The binder covers a largely helical surface of its target, a DUF4935 domain-containing protein from Nostocales. Two hydrophobic patches, bordered by charged side chains, meet helices 1, 3 and 4 of this 81-residue minibinder. Nothing here is measured: every structure and outcome is a prediction.

Target sequence: MIIYLETNSIMAIAKGRNKELEDFVYHSSGNLKFVIPSICLMETLVAIEREEKRSQSFSQTIQIEMNEGKRNKGLTNSQSFANYLELCLIDYGKVLRDFRKRFLNILEYLKNHCELIEPSIKMLEATLTNPLLPGKNQKRDDFILQVILAHAENNLSINKAFFSENTKEFGNTNIQQILANLGINYFSKIPNLEGWLNKQ

Starting binder sequence: SALTFDDQMAIFDAASKDEDAFQALIDRAESLASKDPDNLRVFNLSIQNYKDADDDDPEDNKALLIFQLFTLVAQNERELQ

A model of the two together, with the target as the first chain:
């Protein structure tokens, strides 16, 4: 049985935003085959870099305000505020280390327990000339979709699901019908996916 | 033979962070794609899509181009190996 995942699911596990998804992926039975487009792993790198840059900028701003507050030695409220900012930086550092550790853990797990779909130049050409998601800001999701569909065409006899919380892009009626034509059931919630698996 | 997962991530990371690495990837993809008219067309379309892209998410647009260029390079390098 094939379970397709995409970038949003990897990031949700890394950030601790979906415990049910995390438990499902890490503790799934050996009868489930996770399949992920390789572009999705590259996109997690971009997403983590963007998060780290934003976090670094935020930390620098807090550091500046903390130092300014410490210089105002005659202002009790300024000293108190600087102490809170120092505690904030310490806790934020712990959060960032948790994200980094969780991200490395999920990447290492997927490296050893999933199939990566490598794209072809033909798939790349299809996304450039005949997109299924035609919007300017949909090109990455279109690539993800087309790669999943191409993989599914070679696996027509196998029960297939696509899990993604990105319902805006993948959960609309037209896309669900395209997926269903290749035997792919779309789920945006783990209990619904698990309910479907139990009936198979 | 395909590049390892770690090799692929390292190439992508370098091109996303370093403008010289990004330009080197563009030049390499163009050189390899020039050997086949269909691949050169795909290269040119990828570049044009990047130039025409909405700048709401510039890092995401760059990442898509890097992946497209990586696809062109990886397929041609497998043929050379």
């Amino acid at each position: 049985m094939i379970i397709y995942l995409e970038t949003n699911s990897i990031m949700a596990i890394a950030k601790g935003r979906n415990k049910e998804l995390e438990d499902f992926v890490y503790h799934s039975s050996g009868n489930l085959k996770f399949v992920i487009p390789s572009i999705c792993l590259m996109e997690t790198l971009v997403a983590i870099e963007r998060e780290e840059k934003r976090s670094q900028s935020f930390s620098q701003t807090i550091q500046i305000e903390m130092n300014e507050g410490k210089r105002n030695k005659g202002l009790t409220n300024s000293q108190s505020f600087a102490n809170y900012l120092e505690l904030c930086l310490i806790d934020y550092g712990k959060v960032l280390r948790d994200f980094r550790k969780r991200f490395l853990n999920i990447l290492e797990y997927l490296k050893n327990h999933c199939e990566l779909i490598e794209p072809s130049i033909k798939m790349l050409e299809a996304t450039l000339t005949n997109p299924l998601l035609p919007g300017k800001n949909q090109k990455r999701d279109d690539f993800i979709l087309q790669v999943i569909l191409a993989h599914a065409e070679n696996n027509l006899s196998i029960n297939k699901a696509f899990f993604s919380e990105n319902t805006k892009e993948f959960g609309n009626t037209n896309i669900q019908q395209i997926l269903a034509n290749l035997g792919i059931n779309y789920f945006s919630k783990i209990p619904n996916l698990e309910g479907w698996l139990n009936k198979q | 033979s395909a590049l390892t997962f770690d090799d692929q991530m390292a190439i992508f990371d370098a091109a996303s962070k370093d403008e010289d690495a990004f330009q080197a990837l563009i030049d390499r993809a163009e050189s390899l794609a020039s050997k086949d008219p269909d691949n050169l067309r795909v290269f040119n379309l990828s570049i044009q899509n990047y130039k025409d892209a909405d700048d709401d998410d510039p890092e995401d647009n760059k990442a898509l181009l890097i992946f497209q260029l990586f696809t062109l390079v990886a397929q041609n390098e497998r043929e050379l190996q």

Each round makes replacements in the parent, the best design so far. Target residues are labelled as such, and all others belong to the binder.

## Round 1: F12→L + V42→K

F12 in helix 1 rests on target M42 and V46, and V42 in helix 3 on target I121, L124 and E125. The predicted grip of this variant on the target loosens, so the parent stays.

L12 no longer reaches target V46, while K42 adds target L128 and a salt bridge to target E125. Lysine may sit poorly among these hydrophobic neighbours, but either replacement could be responsible.

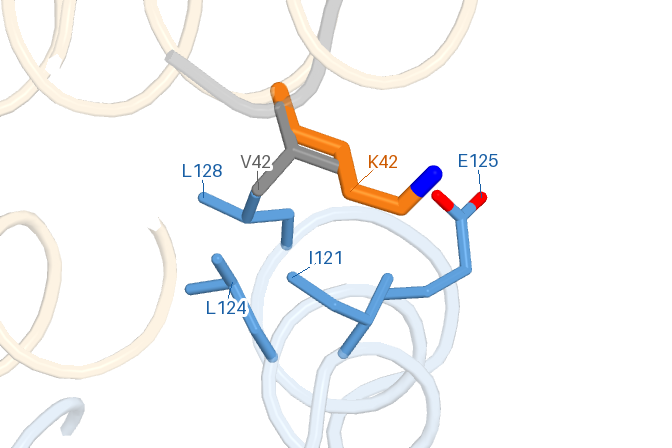
V42→K is shown with target I121, L124, E125 and L128, with the old side chain gray, the new one orange and target residues blue. Each close-up shows one of several predicted models, with close polar atoms joined by dashes; the discussion ignores those that don't recur across predictions.

## Round 2: S16→R

S16 in helix 1 has no lasting contact with the target. Summary for S16→R: a predicted improvement, which becomes the parent.

R16 lies along target L45 and V46 and pairs with target E49. Arginine probably helps by spanning a gap that serine cannot, bringing its positive charge to a carboxylate.

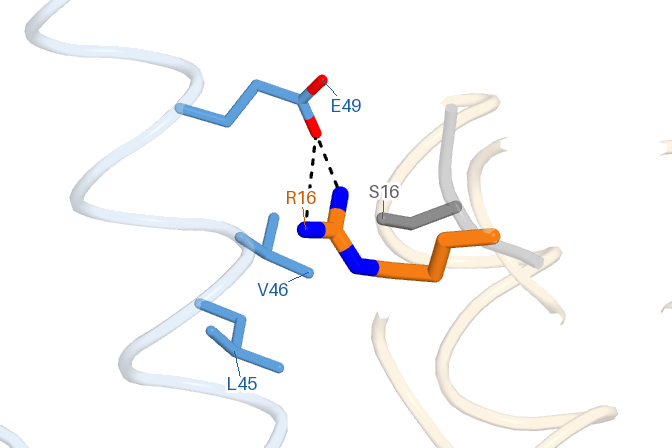
S16→R is shown with target L45, V46 and E49.

## Round 3: F12→D + D54→A

In this parent, F12 touches target M42, and loop residue D54 forms a salt bridge with target K136. With both replacements, the computed affinity falls, and neither is kept.

D12 still meets target M42, but A54 loses the bridge. That loss, the cost of placing a charge against methionine, or both may explain the result.

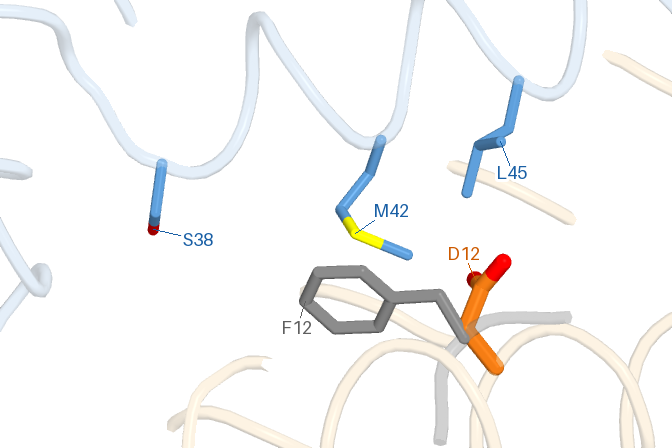
F12→D is shown with target S38, M42 and L45.

## Round 4: Q68→L + T71→L

In helix 4, Q68 leans on target L124, and T71 on target P119, S120 and L124. The modelled grip of this variant loosens, and the parent stands.

L68 retains target L124, and L71 trades target S120 for target F143. Elsewhere, N39 leaves target I121 and F67 leaves target S38. The leucines may disturb the surrounding fit, even though their partners are hydrophobic.

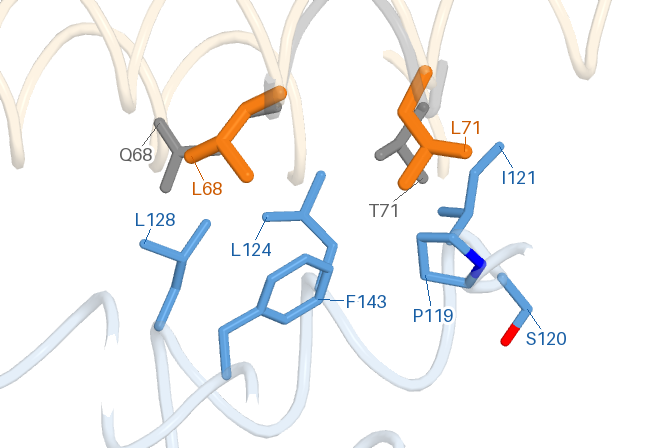
Q68→L + T71→L is shown with target P119, S120, L124 and F143.

## Round 5: S46→T + L72→I

S46 in helix 3 grazes target L124 and L128, while L72 in helix 4 sits against target I121. Summary for this pair: a predicted improvement, and both are carried forward.

T46 remains peripheral, but I72 reaches both target I121 and L124, and Q75 gains a hydrogen bond to the backbone of target I121. Isoleucine's branching may suit this patch, although T46 could also contribute.

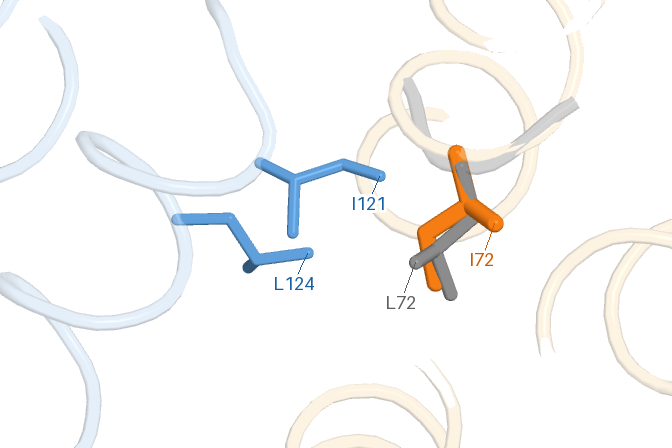
L72→I is shown with target I121 and L124.

## Round 6: F5→L + R78→K

F5 in helix 1 nestles among target L41, K111 and L116, and R78 in helix 4 pairs with target E118. With these replacements, the predicted affinity stays about where it was, and the parent is retained.

L5 keeps the same partners, suggesting that an aromatic ring is optional here. K78 gives up the salt bridge with little apparent net cost.

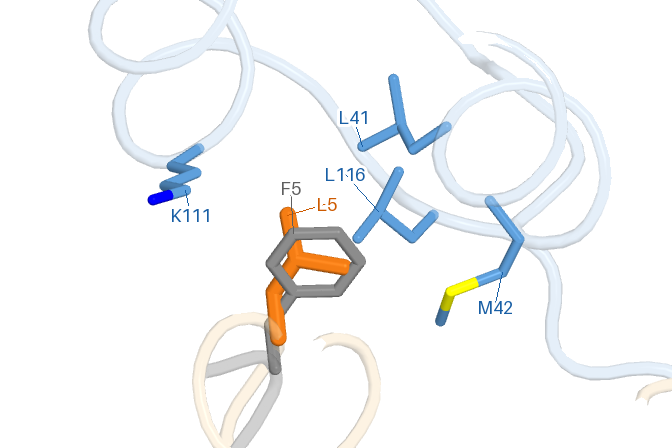
F5→L is shown with target L41, M42, K111 and L116.

## Round 7: M9→L + R16→L

M9 in helix 1 spans target L41, M42 and L45, while R16 touches target V46 and bridges to target E49. The expected grip neither tightens nor loosens appreciably, so the parent stays.

L9 retains only target L45, and L16 only target V46. The benefit of position 16 may therefore owe as much to covering that valine as to charge.

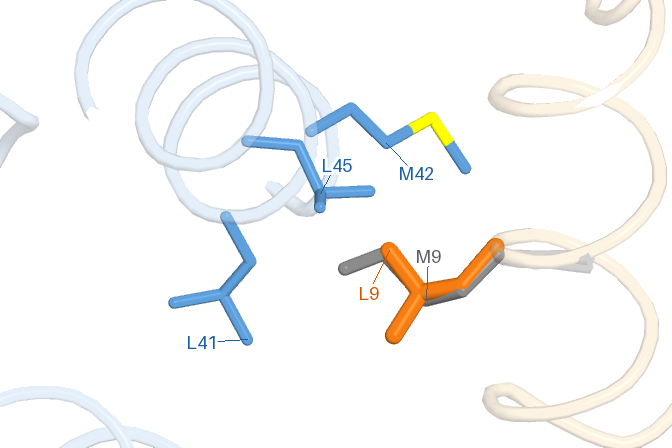
M9→L is shown with target L41, M42 and L45.

## Round 8: Q75→E

Q75 in helix 4 lies against target S120 and I121, hydrogen bonding to the latter's backbone. Summary for Q75→E: a neutral change in the prediction, and it is not kept.

E75 preserves these contacts. Glutamate has nearly the same shape and can also accept a hydrogen bond, which probably makes the two interchangeable here.

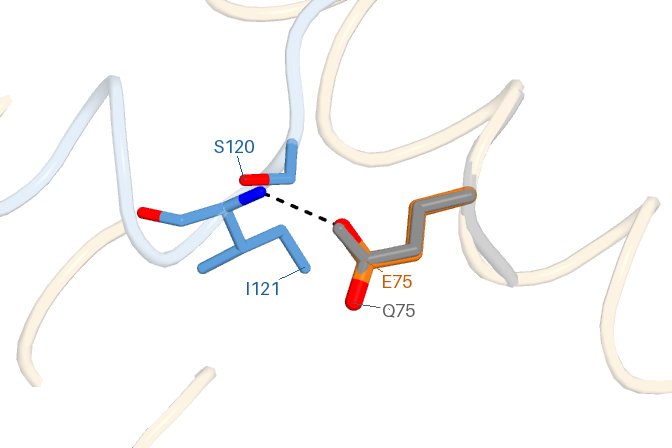
Q75→E is shown with target S120 and I121.

## Round 9: F12→I + Q68→V

F12 covers target M42 and V46, and Q68 meets target L124. With F12→I + Q68→V, the predicted affinity falls sharply, and the pair is dropped.

I12 only brushes target M42, while V68 keeps target L124. Hydrogen bonds vanish from Q8 to target E118 and from N49 to target K139. Both new side chains branch close to the backbone and may together shift how the helices sit, but their effects cannot be separated.

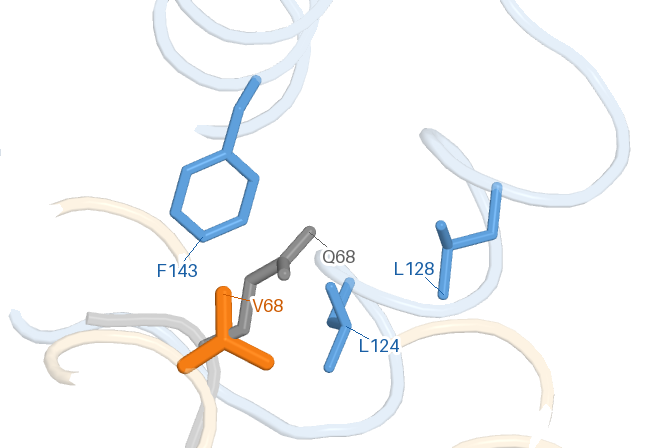
Q68→V is shown with target L124, L128 and F143.

## Round 10: F67→M + N76→L

In helix 4, F67 contacts target S38, I39, M42, P119 and F143, whereas N76 hardly reaches target I121. The modelled grip of this variant tightens, making it the parent.

M67 settles against target I39, M42 and E43, L76 engages target I121, and F12 extends to target L45. Flexible methionine may ease the fit, or leucine may cover the hydrophobic patch better. Neither earns the credit alone.

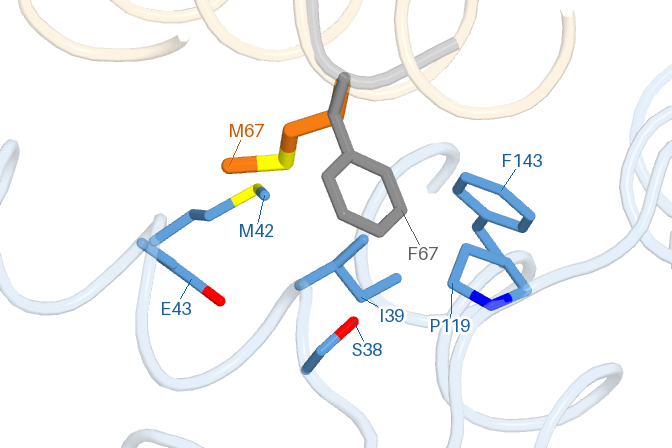
F67→M is shown with target S38, I39, M42, E43, P119 and F143.

## Round 11: N39→W + Q68→L

N39 in helix 3 skims target I121, and Q68 now touches target L124 and F143. Summary for this pair: a predicted setback, leaving the parent in place.

W39 gains nothing from its bulk and L68 keeps the same partners, but N49 and L64 lose hold of target K139. Glutamine at 68 may support that polar edge indirectly, though tryptophan could also be the cause.

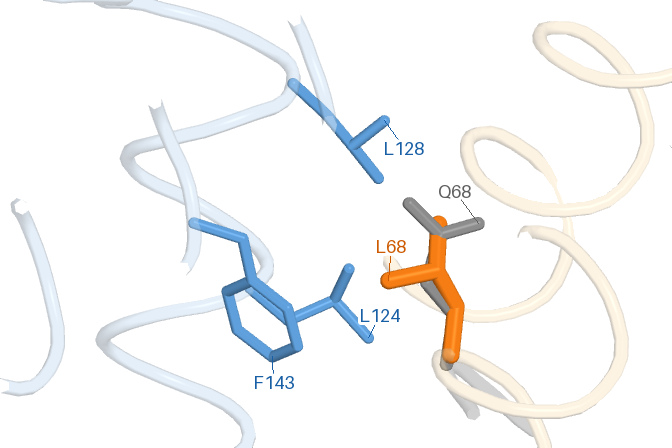
Q68→L is shown with target L124, L128 and F143.

## Round 12: Q68→D + T71→Y

Q68 rests on target L124 and F143, and T71 on target P119 and S120. With these replacements, the computed affinity falls, and both are discarded.

D68 loses target F143 but bridges to target K139, which loses its hydrogen bond with N49. Y71 hydrogen bonds to target S38 and meets target I39, M42, E118 and P119, while M67 leaves target I39. The new interactions may come at the expense of better ones.

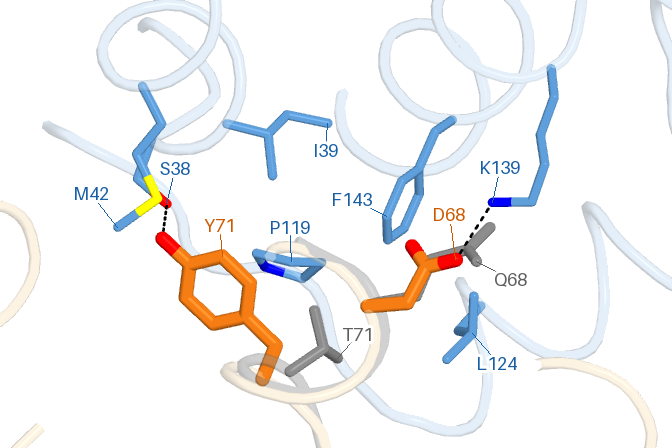
Q68→D + T71→Y is shown with target S38, I39, M42, P119, L124 and K139.

## Round 13: R16→W + D57→Q

R16 contacts target V46 and E49, and loop residue D57 pairs with target R50. The predicted grip is essentially unchanged, and the parent stays.

W16 covers target M42, V46 and E49, hydrogen bonding to the last. Q57 loses the salt bridge and merely grazes target N137. Broader packing may offset the missing charge pairs.

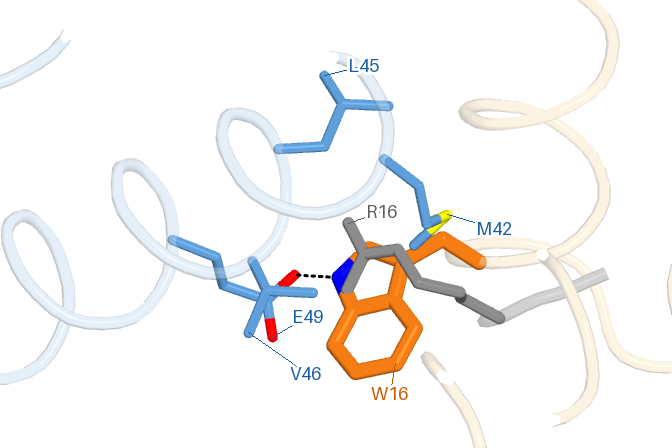
R16→W is shown with target M42, L45, V46 and E49.

## Round 14: F12→V

F12 lies across target M42, L45 and V46. Summary for F12→V: a computed neutral change, not carried forward.

V12 touches only target M42, and K17 loses its bridge to target E49. The contacts do not explain this tolerance. It suggests that the ring is dispensable, and that earlier setbacks involving position 12 may owe much to the accompanying replacements.

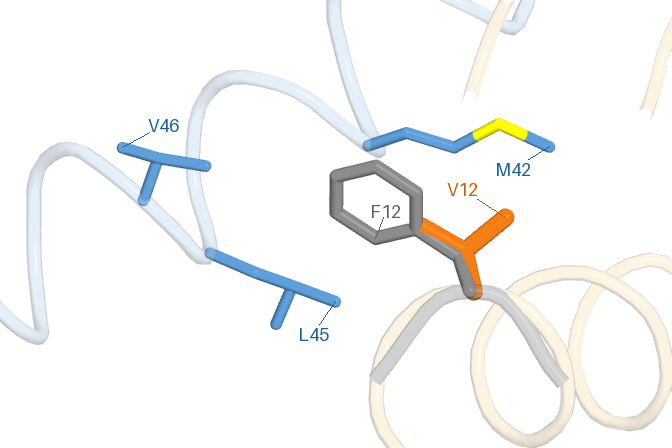
F12→V is shown with target M42, L45 and V46.

## Round 15: M9→L + N49→D

M9 meets target L41, M42 and L45. N49 in helix 3 touches target L128 and hydrogen bonds to target K139. With both replaced, the expected affinity stays roughly level, and the parent is kept.

L9 loses target L41, while D49 turns the hydrogen bond into a salt bridge. Both replacements probably preserve enough of the original shape and chemistry.

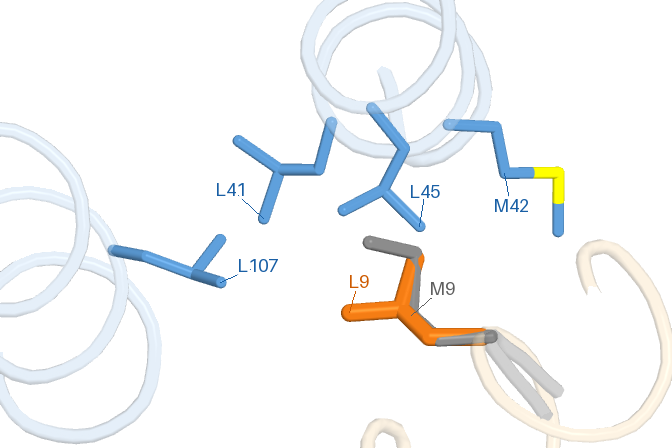
M9→L is shown with target L41, M42, L45 and L107.

## Round 16: L45→R

The binder's L45, in helix 3, makes only glancing contact with target L128 and T129. The predicted grip of this variant neither tightens nor loosens noticeably, so the parent stands.

R45 lies more fully against both residues but finds no charged partner. Extra contact here appears to be worth little.

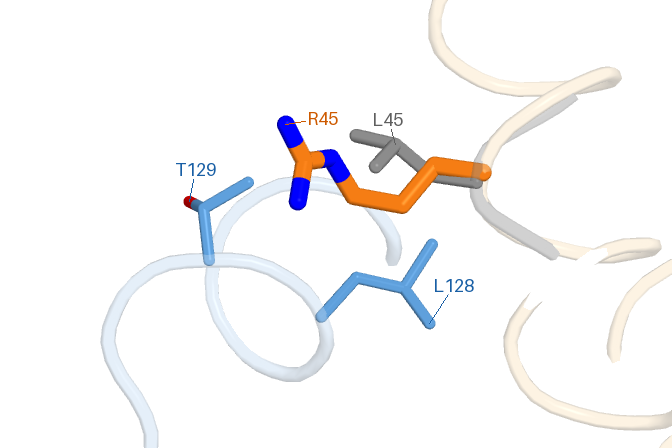
L45→R is shown with target L128 and T129.

## Round 17: N39→D + R78→K

N39 lightly touches target I121, and R78 bridges to target E118. Summary for this pair: a neutral change in predicted binding, and neither is adopted.

D39 stays marginal, and K78 only brushes target E118. As in round 6, the bridge seems expendable, perhaps because water competes for both charges.

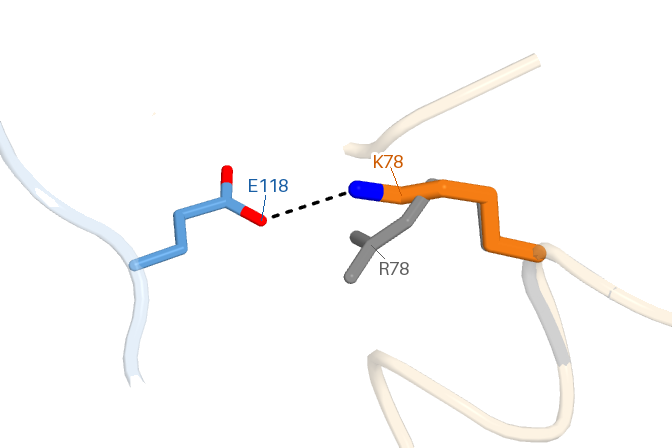
R78→K is shown with target E118.

## What the predictions favor

The best design carries S16→R + S46→T + F67→M + L72→I + N76→L. It is predicted to bind far better than the start, with a confidently modelled interface.

Final binder sequence: SALTFDDQMAIFDAARKDEDAFQALIDRAESLASKDPDNLRVFNLTIQNYKDADDDDPEDNKALLIMQLFTIVAQLERELQ

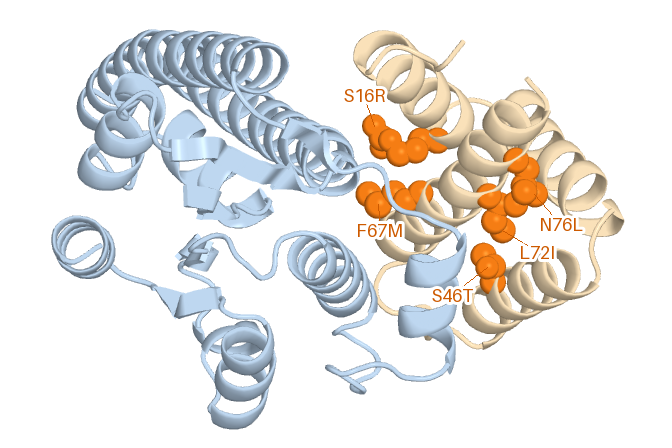
The final complex is shown with the target pale blue, the binder pale orange and side chains that differ from the start as orange spheres.

Along helix 1, the predictions favor hydrophobic side chains at 5, 9 and 12 over the patch around target L41, M42 and L45, with some freedom in size. Position 16 should reach target V46. Arginine there gives the only gain traced to a single replacement, although variants with leucine or tryptophan fare similarly.

At the patch around target I121 and L124, they favor valine at 42, isoleucine at 72 together with T46, and leucine at 76 together with M67, which faces target I39 and M42. Position 75 suits a hydrogen bond acceptor for the target backbone.

Q68 and T71 are best retained: every variant replacing either fares worse, though neither is changed alone. The same caveat applies to avoiding lysine at 42, aspartate at 12 and loss of the bridge from D54 to target K136. The bridge from R78 appears negotiable. Overall, the predictions favor well-fitted cover of both hydrophobic patches over added bulk or charge that displaces existing contacts.